# Mutating a nanobody against an XRE family transcriptional regulator

The target was an XRE family transcriptional regulator from the PVC group, or possibly one domain of it.

Target sequence: MITVKRKVQFTREAHGRRRVAPATTEPKPVEPGRVPRISRLMAVAIRLERMLQTREVSDIHELARLGHVTQPRMSQILALTLLAPDIQEELLFLPRVTAGKSAIHEKMLRPISAEIDWARQREMWRKAVAGR

Starting nanobody, numbered sequentially rather than by an antibody scheme: QLQLQESGPGLVKPSETLSLTCTVSGGSIISSDYKWGWIRQPPGKGLEWIGHIYYSGGAVYNPSLENRVTISVDTSKNQFSLKLSSVTAADTAVYYCARLETGNSRVDHRGQGTLVTVSS

The two are predicted to dock like this:
């Protein structure tokens, strides 16, 4: 069976002129399912932190309003950026979920993100993942 | 050259509010490269994040403390502060302020720490 991979890319740059990148049709990998919720949440957290850093938004209250969540919920999301970079990368690239819920969920990460020492975070992360 | 110095009362009564200020010298609190945090170490335990704040005023808190903690920033004084309400003996700890790198959250600089004891 041939897996069709579809890639759509639009690039708007280069000296202020619009550039049209060709759309290509490639065989799609055999990875049916959806991106895990925690992977999407991790990506959102990274983007939201950048918005605060660059003053794209004025404060966390504005950010919470734009995201249609409470401020405490926004703080929980942003706390994911306290994870060591290698853990954040692992979360971003978790395998897609084909049935049910992902084995990795946000509550597992909360005690890990509260740990300041990245070596201890990595130990806690490996233990949590190994228990699956 | 960058220095972070905690200040505030070393003794707080149970049920009252713990209040600390961190004064930043040798550098500006206004920076897109850094965020400003509070950390604590209870006696005989490891270090624990309390939260951090961006110079724009957005704060991120440890969810276990969120309902009791407020972090604020005063860019005109080059300071940021911590308030932790309804304290108990479990909140006795050495409290540190810190500068963290944005994106990776690495602690770049840390204050010397100040012991806060919660006791009647």
């Amino acid at each position: 069976m041939i897996t069709v991979k579809r890639k759509v890319q639009f690039t708007r740059e280069a000296h202020g002129r619009r550039r049209v990148a060709p759309a290509t049709t490639e065989p799609k990998p055999v990875e049916p399912g959806r991106v895990p919720r925690i992977s999407r949440l991790m990506a959102v957290a990274i983007r939201l932190e950048r918005m605060l850093q660059t003053r794209e938004v004025s404060d966390i209250h504005e950010l919470a309003r734009l995201g249609h969540v409470t401020q405490p919920r926004m703080s929980q999301i942003l706390a994911l950026t306290l994870l060591a970079p290698d853990i954040q990368e692992e979360l971003l690239f978790l395998p897609r979920v084909t049935a049910g819920k992902s084995a990795i969920h946000e509550k597992m990460l909360r005690p890990i993100s509260a740990e300041i020492d990245w070596a201890r975070q990595r130990e806690m992360w490996r233990k949590a993942v190994a228990g699956r | 050259q960058l220095q972070l110095q905690e200040s505030g009362p070393g003794l707080v009564k149970p049920s009252e509010t713990l209040s600390l200020t961190c004064t930043v010298s040798g550098g500006s609190i206004i920076s897109s490269d850094y965020k400003w945090g509070w950390i604590r170490q209870p006696p005989g335990k490891g270090l624990e994040w309390i939260g951090h704040i961006y110079y724009s005023g957005g704060a991120v808190y440890n969810p276990s403390l969120e309902n009791r903690v407020t972090i604020s920033v005063d860019t005109s004084k080059n300071q940021f502060s911590l308030k932790l309400s309804s304290v108990t003996a479990a909140d006795t700890a050495v409290y540190y302020c810190a500068r963290l790198e944005t994106g990776n959250s690495r602690v770049d600089h840390r204050g010397q720490g100040t012991l806060v004891t919660v006791s009647s």

All structures and binding effects described here were predicted by computation, not measured.

## Round 1: N104T

When N104T was introduced into the binder, predicted binding stayed about the same. In CDR3, N104 had rested against target W118, whereas threonine only grazed it, suggesting that this contact contributed little. Binder S56 also gained a hydrogen bond to the backbone of target S58. The starting design remained the parent sequence.

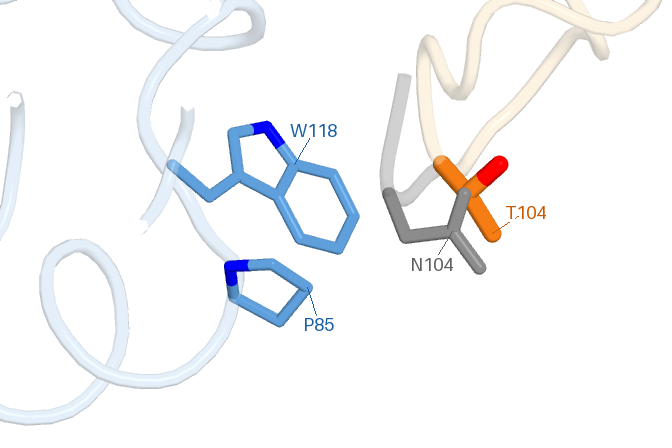
N104T is shown near target P85 and W118, with the old side chain gray, the new one orange and target residues blue. Only one of the repeated predictions is pictured each time, with dashes for its possible hydrogen bonds; the discussion ignores those that don't recur across predictions.

## Round 2: Y55D, A59S and T102V

With Y55D, A59S and T102V, predicted binding improved. In CDR2, D55 replaced tyrosine's packing against target R55 with a salt bridge. Binder position 59 lost its backbone hydrogen bond to target S75, while binder Y61 gained one. In CDR3, valine packed against target E49 and Q53, as the similarly shaped threonine had. The new charge pair was a plausible contributor, but no mutation was tested alone. All three were carried forward.

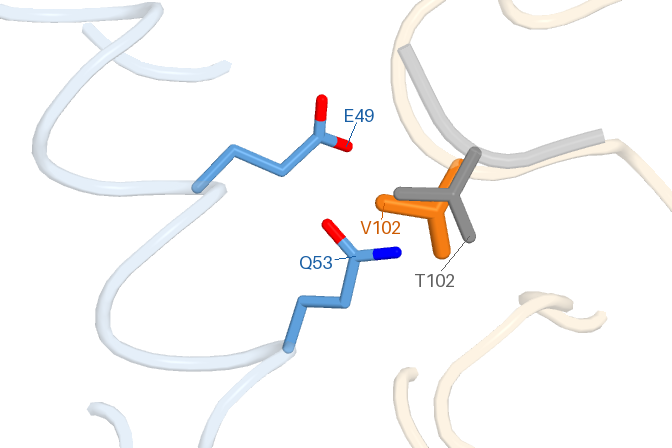
T102V is shown with target E49 and Q53.

## Round 3: Y54N

Once Y54N was made, binding was expected to be poorer. This CDR2 tyrosine had hydrogen-bonded to target E49 and packed against E49 and L52. Asparagine offered only a hydrogen bond to the backbone of target L52. Although some contacts formed elsewhere, binder Y61, G103 and S105 lost their hydrogen bonds to the target. The small amide probably could not replace the ring's reach and surface, and Y54 was retained.

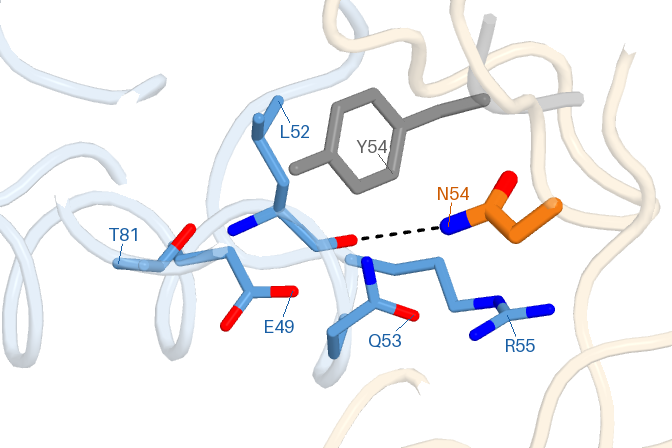
Y54N is shown with target E49, L52, Q53, R55 and T81.

## Round 4: S31N

Introducing S31N was predicted to improve binding. Both residues at this CDR1 position merely brushed target R55, so direct contact did not explain the gain. The effect may have been indirect: binder S32 gained a hydrogen bond to the backbone of target Q53 and packing against R55, while binder V60 settled against target S75. N31 joined the parent sequence.

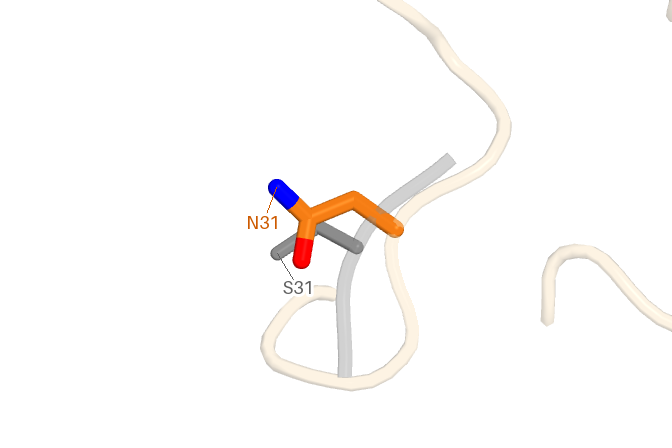
S31N is shown with no target residue close enough to draw.

## Round 5: G58V and N104T

With G58V and N104T, modelled binding improved. Glycine in CDR2 had hardly reached target I60, but valine packed against both L52 and I60, a good match between hydrophobic side chains. Binder position 104 made only glancing contacts before and after. Because N104T alone had changed little in an earlier parent sequence, valine was the likelier source of the gain. Both mutations were kept.

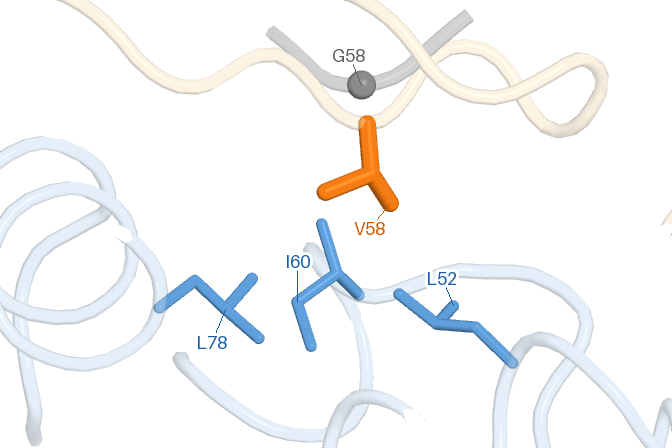
G58V is shown with target L52, I60 and L78.

## Round 6: V60L and V102N

Making V60L and V102N gave far poorer predicted binding. Binder V60 had nestled against target S75, L78 and A79, and the longer leucine lost A79. Asparagine at binder position 102 kept target Q53 but lost E49. In CDR1, S32 and D33 also lost their hydrogen bonds to target Q53. Compact valines may have fitted these sites better, though the two effects could not be separated. Neither mutation was kept.

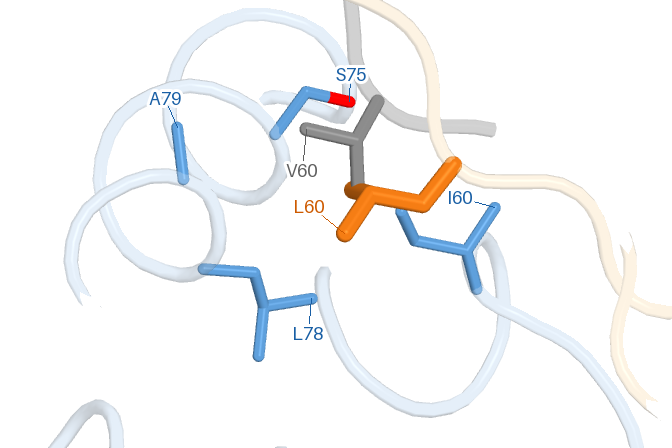
V60L is shown with target I60, S75, L78 and A79.

## Round 7: K35H

When K35H was introduced, binding was predicted to weaken sharply. The CDR1 lysine had formed a salt bridge with target E49, which histidine scarcely reached. Histidine is shorter and mostly uncharged at neutral pH, so the missing charge pair was the likely cause. K35 stayed in the parent sequence.

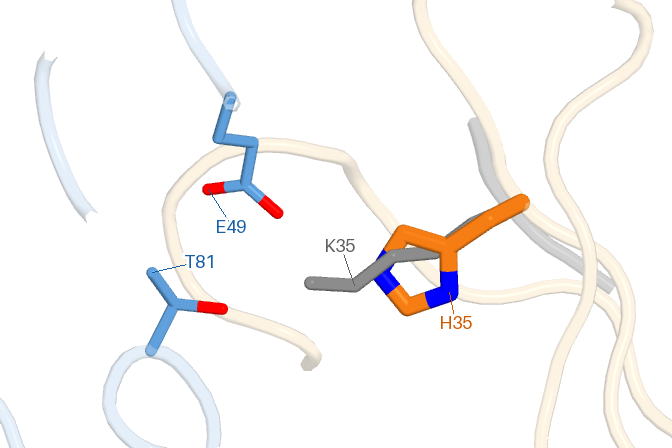
K35H is shown with target E49 and T81.

## Round 8: H52D

With H52D, computed binding weakened. The histidine ring in CDR2 had lain against target L82, whereas aspartate made only marginal contact. A short, charged side chain was probably a poor partner for leucine, offering less packing surface and preferring to stay hydrated. The parent sequence was unchanged.

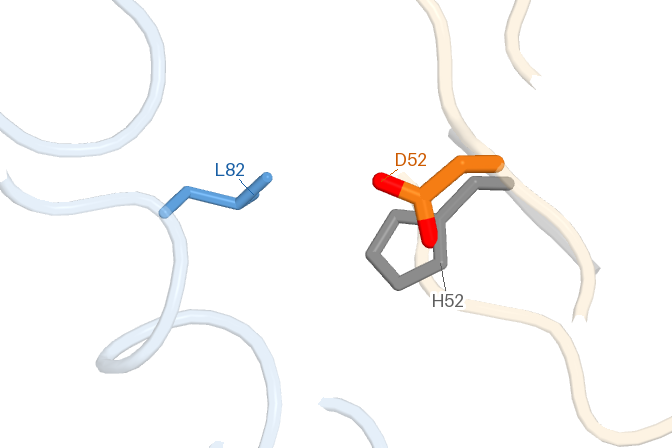
H52D is shown with target L82.

## Round 9: V58S and S105D

Once V58S and S105D were made, binding was expected to be far poorer. Binder V58 had covered target L52 and I60, while S105 in CDR3 had hydrogen-bonded to the backbone of target T81 and packed against L82. The variant could not be placed reliably on the target, so its contacts were unknown. Lost hydrophobic packing or a charge beside target L82 could each have contributed. Both mutations were discarded.

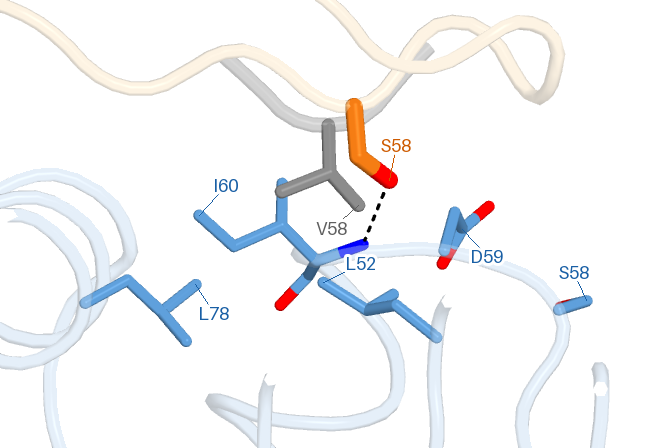
V58S is shown with target L52, S58, D59, I60 and L78.

## Round 10: V102N and S105V

Introducing V102N and S105V into CDR3 weakened predicted binding greatly. As in round 6, binder N102 lost the packing against target E49, and binder D33 lost its hydrogen bond to target Q53. Binder V105 packed against target L82 and I116 but, lacking a hydroxyl, gave up the bond to the T81 backbone. The repeated losses cast suspicion on V102N, although it was never tested alone. Neither mutation was carried forward.

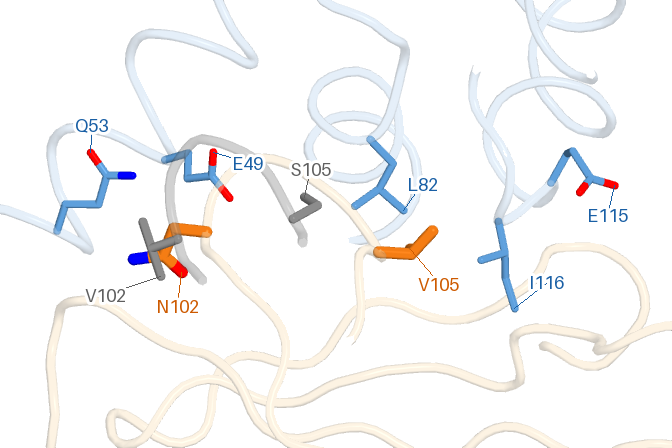
S105V and V102N are shown with target E49, Q53, L82, E115 and I116, with the old binder laid onto the new pose.

## Round 11: E101V

With E101V, predicted binding held steady. Neither residue at this CDR3 position made a persistent contact with the target, which probably explained why exchanging a charge for a hydrophobic group mattered so little. The parent sequence kept E101.

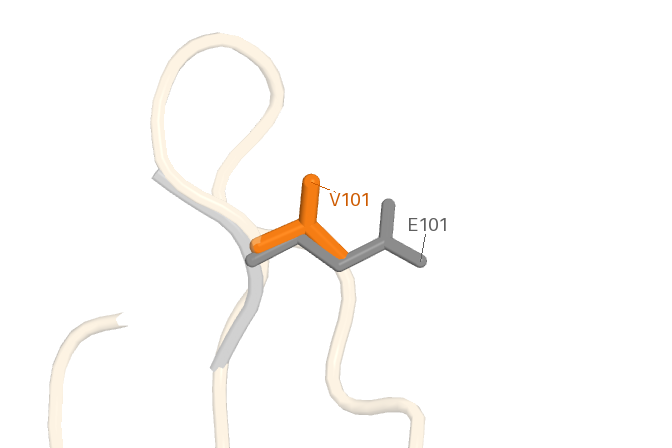
E101V is shown with no target residue near enough to draw.

## Round 12: S32T and Y54K

Making S32T and Y54K gave much poorer modelled binding. Binder S32 had engaged target Q53, and binder Y54 had engaged target E49 and L52, but neither replacement held a stable contact. The pose shifted, and binder D33, H52 and V102 lost contacts too. Lysine formed no salt bridge with target E49 despite its opposite charge. Losing the ring plausibly hurt, as in round 3, but S32T may also have contributed. Both were dropped.

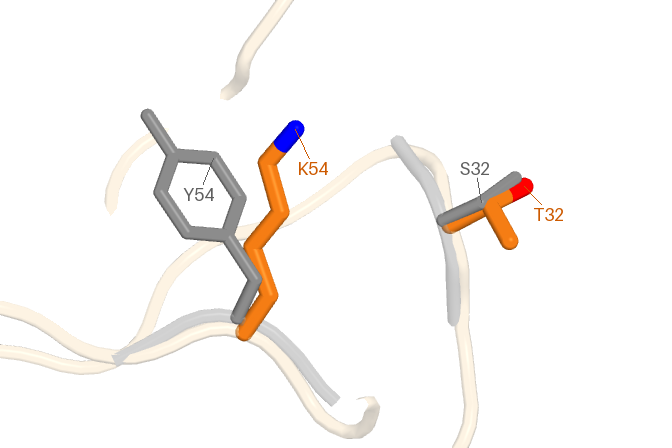
Y54K and S32T are shown with the old binder laid onto the new pose and no target residue close enough to draw.

## Round 13: D55Y, V58G and S59A

When D55Y, V58G and S59A restored the starting CDR2, binding was predicted to weaken. Tyrosine gave up the salt bridge to target R55, and glycine gave up the packing against target L52 and I60. Binder position 59 touched the target only lightly either way. This supported the proposed roles of D55 and V58 without separating them, and the parent sequence stood.

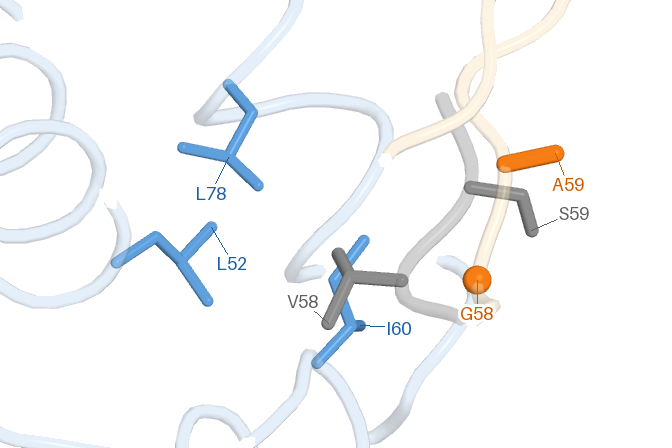
V58G and S59A are shown with target L52, I60 and L78.

## Round 14: N31S, Y54F and V58A

With N31S, Y54F and V58A, computed binding weakened greatly. Phenylalanine packed against target E49, L52 and Q53 but had no hydroxyl to bond with E49. Alanine contacted target D59 in place of L52 and I60. Binder S31 made no lasting contact, and the CDR1 contacts with target Q53 were rearranged and mostly lost. Several losses may have added up, and none of the mutations was kept.

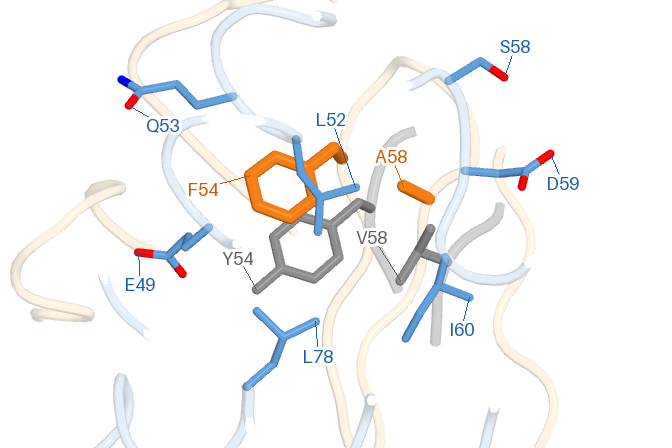
Y54F and V58A are shown with target E49, L52, Q53, S58, D59, I60 and L78.

## Round 15: S32D, V60Y and T104L

Once S32D, V60Y and T104L were made, binding was expected to be far poorer. Aspartate gained a salt bridge with target R55 but lost serine's hydrogen bond to the Q53 backbone. Tyrosine packed against target A79 and L82, leaving S75 and L78, while leucine reached target P85. The bulky ring may have fitted poorly where valine had sat, but no single mutation could be blamed. The parent sequence was retained.

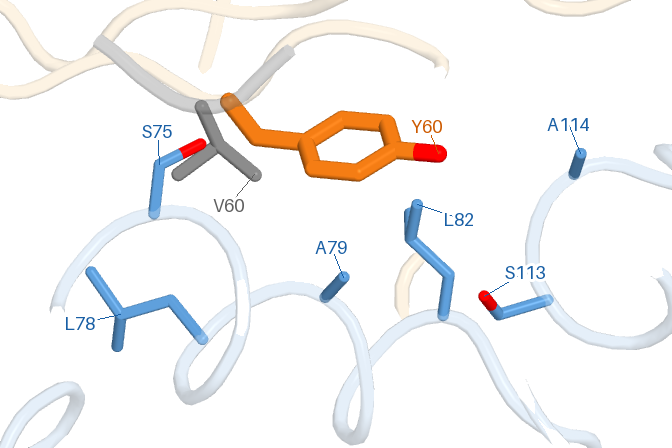
V60Y is shown with target S75, L78, A79, L82, S113 and A114.

## The resulting design

The best design was the parent sequence established in round 5, carrying S31N, Y55D, G58V, A59S, T102V and N104T. Its predicted binding was far better than that of the starting nanobody, and its interface was modelled with confidence.

Final sequence: QLQLQESGPGLVKPSETLSLTCTVSGGSIINSDYKWGWIRQPPGKGLEWIGHIYDSGVSVYNPSLENRVTISVDTSKNQFSLKLSSVTAADTAVYYCARLEVGTSRVDHRGQGTLVTVSS

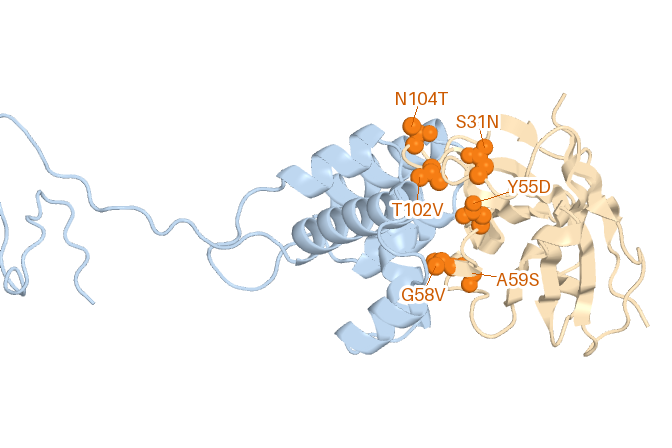
The whole final complex is shown with the target pale blue, the binder pale orange and side chains that differ from the start as orange spheres.

## What this target wants from a binder

The clearest evidence came from single mutations. The predictions favored a long, positive side chain at binder position 35 to pair with target E49, tyrosine at 54 to engage target E49 and L52, and histidine over aspartate at 52, against target L82. They also favored asparagine at 31, perhaps because it helped neighboring CDR1 residues engage target Q53.

Combined mutations pointed, less directly, to an acidic D55 opposite target R55 and to compact valines at binder positions 58, 60 and 102. They also suggested keeping serines at 32 and 105 for hydrogen bonds to the target backbone. Binder framework residues I39, L47 and W49 packed around target I116, and binder R106 lay against target W118, but none of these was varied.

The predictions disfavored breaking the K35 salt bridge or replacing the rings at binder positions 52 and 54 with small polar groups. Combinations that shrank V58, enlarged V60 or put asparagine at 102 also fared poorly, even when new contacts appeared. Binder positions 101 and 104, which had little hold on the target, tolerated the single mutations tried.